Minibinder designs against a glutaredoxin domain-containing protein

The target is a glutaredoxin domain-containing protein from Petrosaviidae.

Target sequence: MQQMQRAAFPSSPSSSSSSGGGVKTAVEETPVVVISRRGCCMGHVVKRLLQGLGVSPAVWEIVGEAEETALRTELGEMGPTEDEQRRFPVTLPVVFIGGRLLGGLDHLMAAHISGELVPNLKEAGALWL

Starting binder sequence: SSLEELIKFIKEIKPLLKKFKKQGNKEKVEEIYDIILDVAEEEAEKQGETKKIAEIIIEIMEILYNN

A model of the two together, with the target as the first chain:
Amino acid sequence: MQQMQRAAFPSSPSSSSSSGGGVKTAVEETPVVVISRRGCCMGHVVKRLLQGLGVSPAVWEIVGEAEETALRTELGEMGPTEDEQRRFPVTLPVVFIGGRLLGGLDHLMAAHISGELVPNLKEAGALWL
Amino acid sequence: SSLEELIKFIKEIKPLLKKFKKQGNKEKVEEIYDIILDVAEEEAEKQGETKKIAEIIIEIMEILYNN
């Protein structure tokens, strides 16, 4: 019989005390963040995949070209190496798990199919089992 | 349109999904296509783009049934 572990990692309530957050703050404070253009089918697929696994992602919808440009600049600053910077700017949607960039819909699908996605979600505290 | 972007994405990842299917991950590939079709049908209904649903189905069938 497998022992049920208490949820020893509640969603990080103490780290959410800072306000006025941009996307970097949301990514750091929220187990799963999805950034998508409003009305994007691919963003809806991302959301549905995560919801099917029992995850409620924080969805940031981007409206307009100026907001998307600012986002791409901010996301580019999150990749300190040339290889990580080449992953930015990626085409929206993008998914962050546990404060770390997973990638777009293609990376999410690959992670799910390979069986890596659920363990990563559990480590980030997005799943309560 | 948003559906055209989805169709383009499916075409781009087709080799990856065929690889996973051959590796025995067929059930998870099919699960993802069910999600894609569900989203695509909702969007096509909202925008009156039902012809694009046929294009998505063609791409899915090519992945599922062409080796």

All structures and changes in binding described here come from computation, not from measurement.

The first design makes the mutations I13S and E41I in the starting binder. I13, in helix 1, rests against target M109, while E41, in helix 2, has no steady target contact. The pair is predicted to improve binding and becomes the reference. Neither new side chain holds a contact, but binder S2 now reaches target C40, and binder L6 reaches target M42 and V45. Helix 1 may settle differently, though neither mutation can be credited alone.

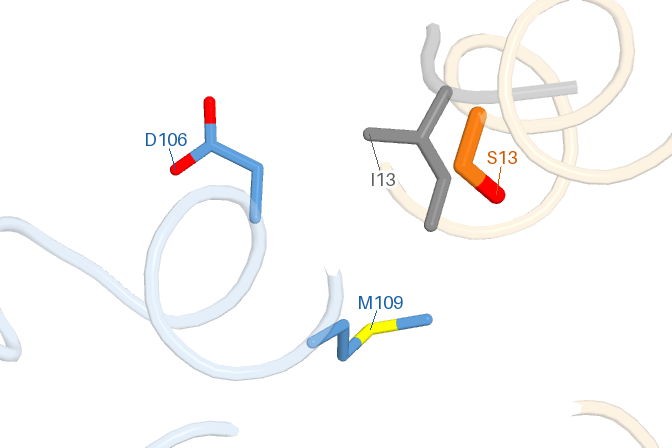
I13S near target D106 and M109, with the old side chain gray, the new one orange and target residues blue. Each close-up shows one of several predicted models, with close polar atoms joined by dashes; the discussion ignores those that don't recur across predictions.

K8A and K52L replace lysines in helices 1 and 3 that make no lasting contact with the target. The score is about the same, and the reference stays. The new residues also lie off the interface, which probably explains the indifference.

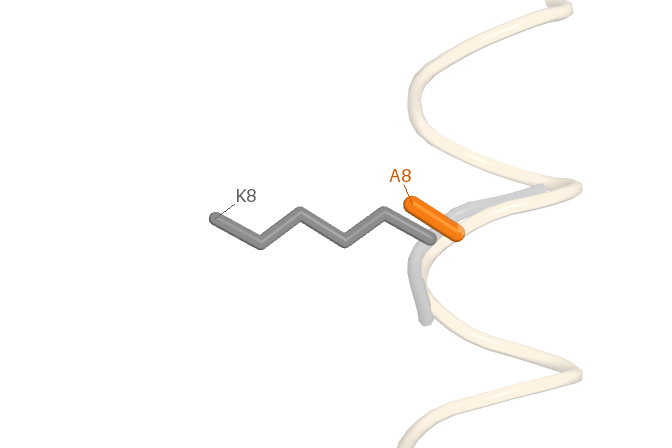
K8A, with no target residue close enough to draw.

Next come S2L and F9M in helix 1. S2 hydrogen-bonds to the backbone of target G39 and C41, and F9 lies against target M42, L105, D106 and M109. Predicted affinity falls sharply. Leucine has no hydroxyl for hydrogen bonding and only grazes the target, while M9 keeps just target M42 and L105. Binder L6 and L17 lose contacts too, suggesting that the whole helix is less well anchored.

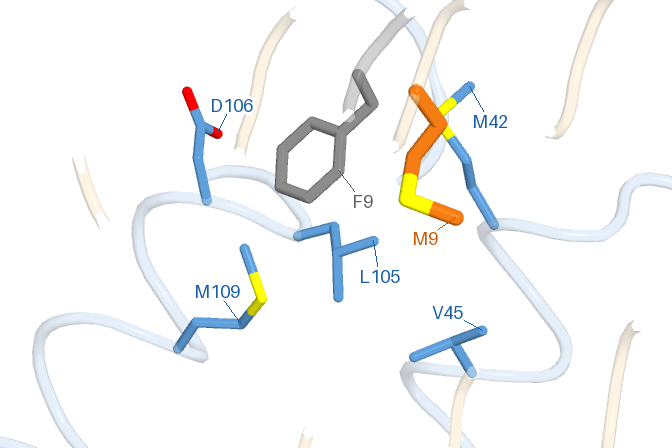
F9M among target M42, V45, L105, D106 and M109.

Another design pairs F9M with K28Q, at a helix 2 lysine that lies against target H112 and I113. It scores below the reference. Q28 keeps those neighbors, whereas M9 touches only target L105 and M109. The likelier cause is that a flexible methionine covers this largely hydrophobic patch less fully than a flat ring does.

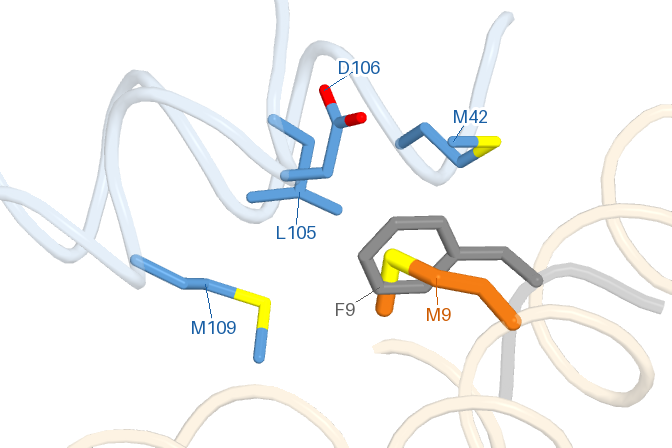
F9M beside target M42, L105, D106 and M109.

F9V, E31S, I35S and E42Y change the same phenylalanine along with helix 2. There E31 hydrogen-bonds to target H112, I35 sits on target V45, R48 and L49, and E42 forms a salt bridge with target R48. The set is expected to hurt badly. No reliable binding arrangement emerges, so new contacts cannot be described. Shrinking hydrophobic side chains while removing polar pairings probably leaves too little to hold the binder in place.

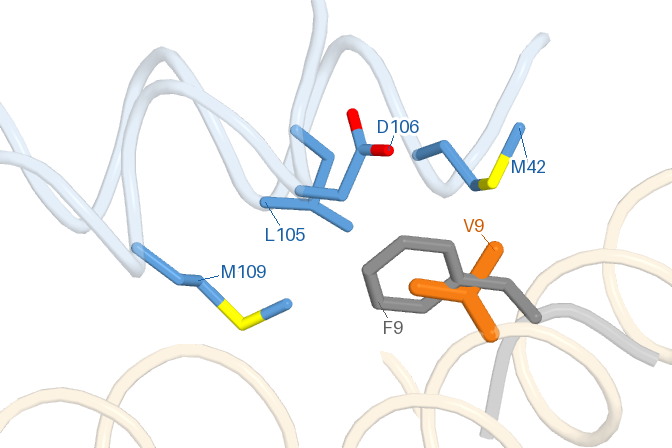
F9V with target M42, L105, D106 and M109.

Q23K, E27P, E31Q and D34R all fall in helix 2, and among the old residues only E31 engages the target, through its hydrogen bond to H112. Predicted affinity rises, and this design becomes the reference, keeping I13S and E41I. Q31 preserves the hydrogen bond, the others stay off the interface, and binder L17 loses target M109. The contacts do not explain the gain. The binder's more positive charge or a proline stiffening the early part of the helix might contribute.

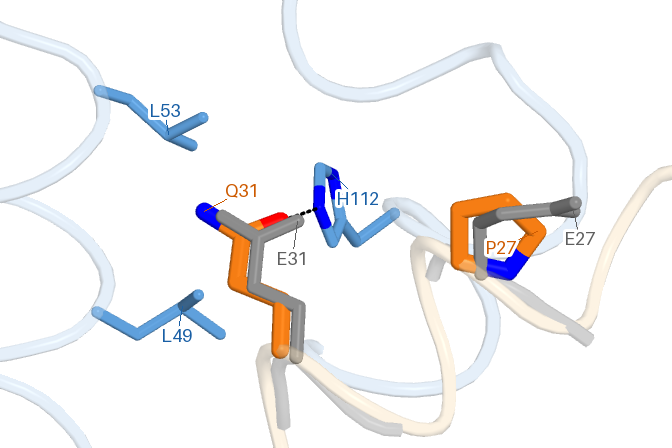
E31Q and E27P, shown with target L49, L53 and H112.

L3K and F20L alter a leucine that only brushes target C41 and a loop phenylalanine that rests on target A110 and I113. The result is inferior by the score. The binder shifts: K3 has no steady contact, L20 moves to target M109, and binder S2 loses its hydrogen bonds to the target backbone. New packing by binder F9 and L16 apparently does not make up for that loss.

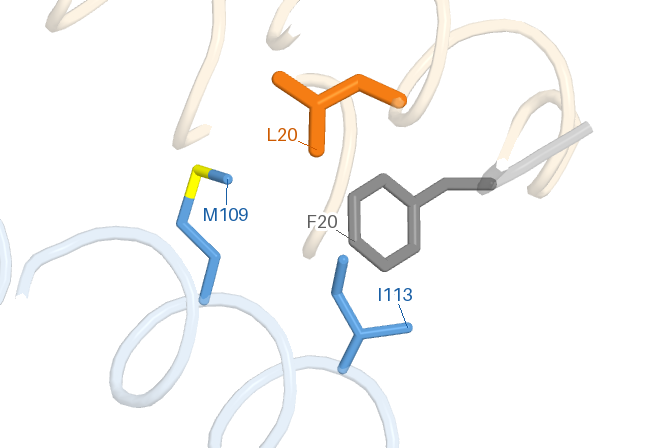
F20L near target M109 and I113, with the old binder laid onto the new pose.

I7L and K19R are conservative swaps at helix 1 positions without steady target contacts. Predicted binding is essentially unchanged, and neither is kept. Both new residues remain off the interface. Binder S2 loses target C40 and binder L6 loses target M42 and V45, so these particular contacts seem to matter little by themselves.

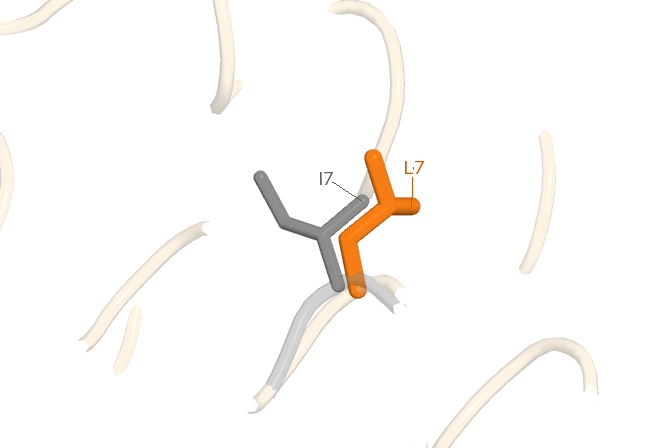
I7L, with no target residue within drawing range.

The next design combines I7L with S13I, Q31E and R34D, which restore starting residues. Of the residues replaced, only Q31 contacts the target, at H112. The combination is predicted to impair binding. E31 keeps the hydrogen bond and I13 regains target M109, while the S2 and L6 contacts lapse as in the previous design. The contacts give no clear reason, but the result suggests that at least one of S13, Q31 and R34 is useful.

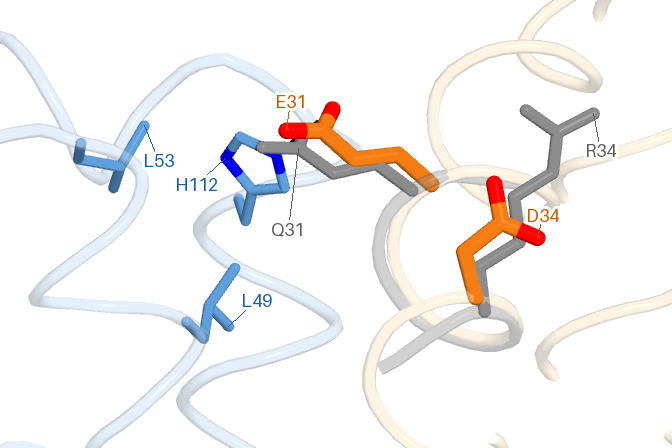
Q31E and R34D, shown with target L49, L53 and H112.

L6R and F9Q put polar side chains on helix 1, where L6 covers target C41, M42 and V45 and F9 covers the patch around target L105 and M109. The design scores far below the reference. R6 hydrogen-bonds to the backbone of target G39 and still touches C41, but Q9 retains only target M42, and binder S2 loses its hydrogen bonds. Polar groups are probably a poor match for this greasy surface.

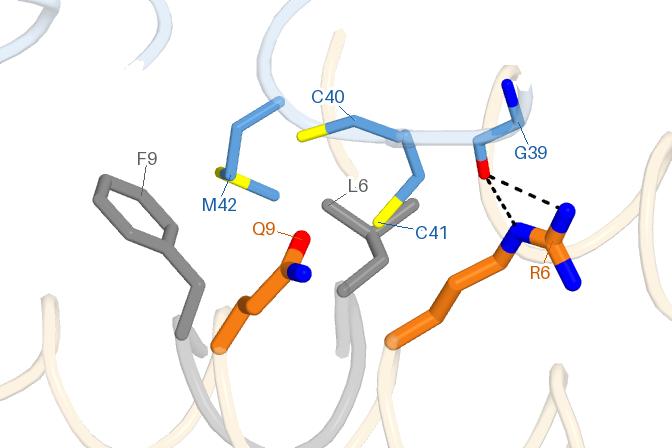
F9Q and L6R near target G39, C40, C41 and M42, with the old binder laid onto the new pose.

F9Y is tried with I32M, E42P and E43R. I32 nestles among target L49, M109, H112 and I113, E42 pairs with target R48, and E43 touches target C41. Predicted affinity falls steeply. Y9 loses target M42, M32 loses target I113, and the salt bridge disappears, although R43 gains a hydrogen bond to target H44. Proline this far into helix 2 may also distort it, but the causes cannot be separated.

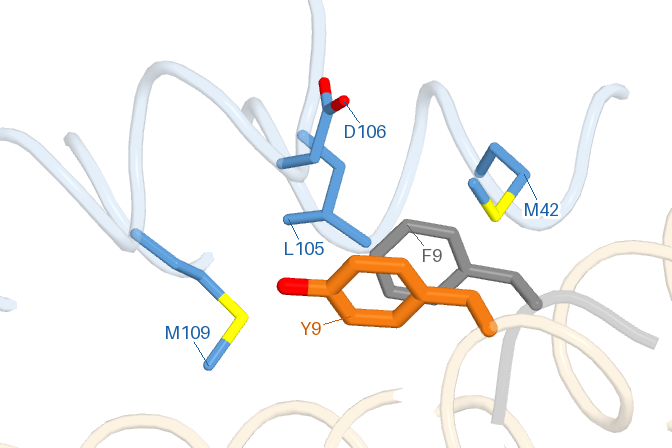
F9Y against target M42, L105, D106 and M109.

S2Q and E43K change two residues beside target C41, including the serine that bonds to the target backbone. They are expected to hurt. Q2 hydrogen-bonds to the backbone of target G39, C40 and C41, and K43 still touches C41, while binder L6 loses target M42 and V45. The contacts leave the drop largely unexplained. Glutamine may be too long here, or lysine may be unwelcome near the target's arginines.

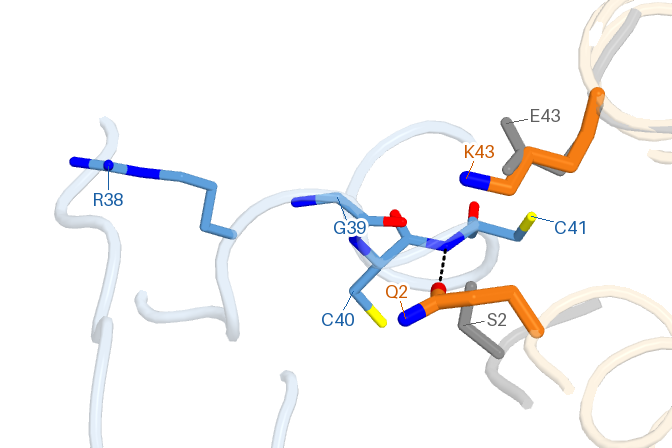
S2Q and E43K near target R38, G39, C40 and C41.

L3N, F9Y, D38H and E43A again change the phenylalanine, along with residues that graze target C41 (L3), graze target R48 (D38) or rest on target C41 (E43). This design is greatly inferior by the score. Y9 keeps the ring's contacts and hydrogen-bonds to target D106, H38 hydrogen-bonds to target R48, and N3 and A43 only skim target C41. The added bonds evidently do not suffice. Burying a hydroxyl or removing acids near target R48 could be costly.

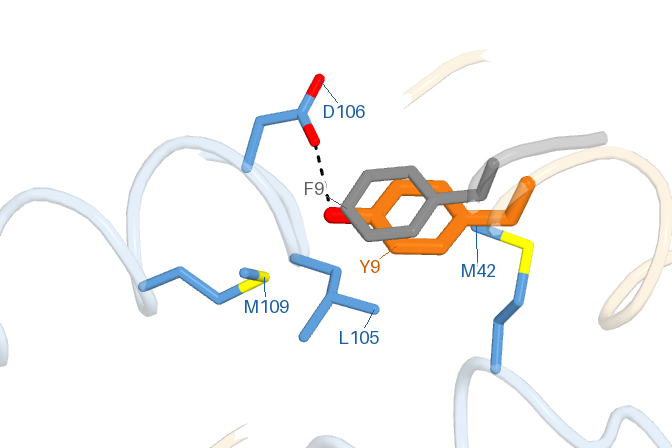
F9Y with target M42, L105, D106 and M109.

L3Y, F20L, K28S and V29E come next. L3 brushes target C41, while F20, K28 and V29 surround target I113, with F20 also on target A110 and K28 on target H112. The design scores level with the reference and is not adopted. Each replacement keeps its predecessor's contacts, suggesting that these edge positions accept varied side chains.

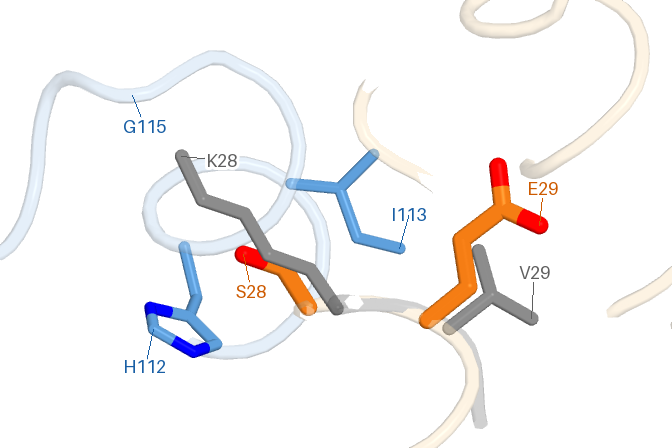
K28S and V29E near target H112, I113 and G115.

In L6I, N25D, K28D and Y33L, the old residues touch target C41, M42 and V45 (L6), I113 (N25), H112 and I113 (K28), and M109 (Y33). Predicted affinity falls. I6 keeps only target C41, both aspartates touch only target I113, and L33 loses contact. Binder S2 also loses its hydrogen bond to target C41. Thinner packing and added negative charge are both plausible causes.

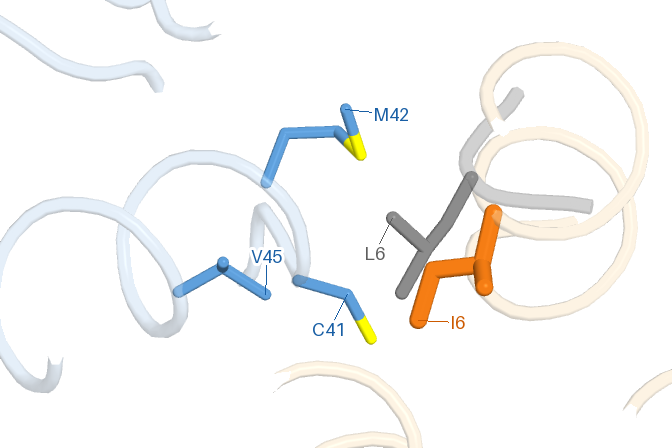
L6I beside target C41, M42 and V45.

Y33F and I36T modify helix 2 residues resting on target M109 and V45, respectively. The pair scores below the reference. F33 stays on target M109, but T36 hardly reaches target V45. The smaller, more polar threonine is the likelier cause, though the lost tyrosine hydroxyl may also matter.

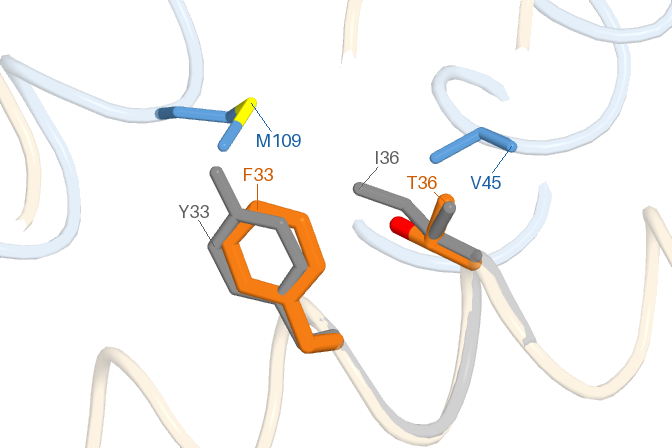
I36T and Y33F with target V45 and M109.

F20L, at the loop residue on target A110 and I113, is paired with I58S, a helix 3 position away from the interface. Predicted binding hardly moves, and the reference stays. L20 keeps the same neighbors and S58 makes no contact. Leucine seems adequate here, which points to L3K, or its combination with F20L, as the source of the earlier shift.

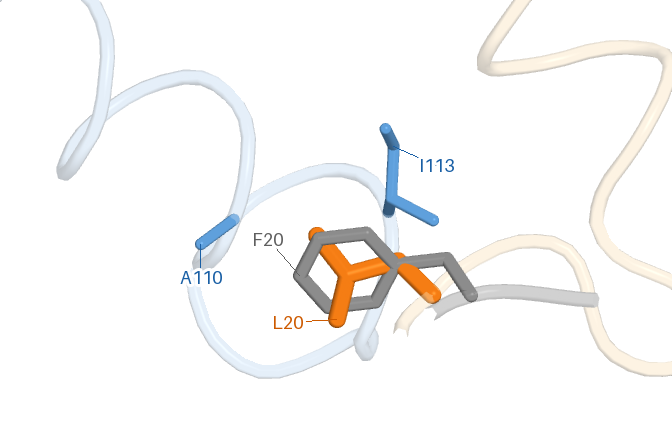
F20L beside target A110 and I113.

The best design overall carries I13S, E41I, Q23K, E27P, E31Q and D34R. It scores above the starting binder, and its interface is predicted with confidence.

Final binder sequence: SSLEELIKFIKESKPLLKKFKKKGNKPKVEQIYRIILDVAIEEAEKQGETKKIAEIIIEIMEILYNN

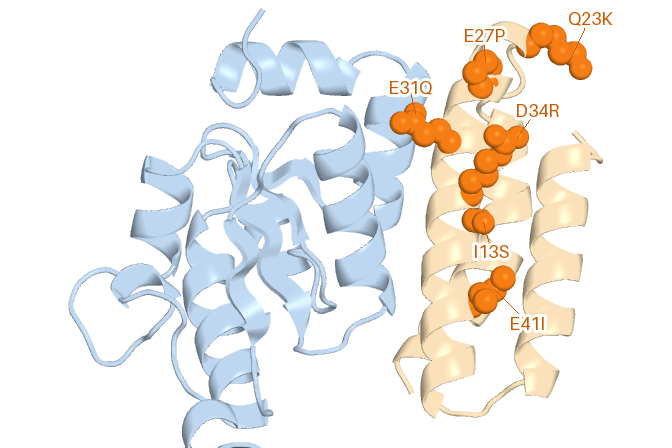
The final complex, with the target pale blue, the binder pale orange and side chains that differ from the start as orange spheres.

The predictions favor a hydrophobic binder face with polar anchors at its edges. On helix 1, they favor phenylalanine at position 9 against target M42, L105 and M109, leucine at 6, and a small serine at 2 bonding to the backbone of target G39 and C41. Every design that replaces F9 scores lower, though each also carries other mutations. On helix 2, aliphatic I32, I35, I36 and V39 cover the surface around target V45 and L49, while Y33 meets target M109, Q31 hydrogen-bonds to target H112 and E42 pairs with target R48. Binder position 20 accepts phenylalanine or leucine, and 28 and 29 allow some variation.

The predictions disfavor smaller or polar residues in the hydrophobic center, proline in place of the salt bridge, and trading packing for extra hydrogen bonds. They also favor keeping the substitutions at the margins of the interface and beyond, which are expected to help as groups without adding direct contacts of their own.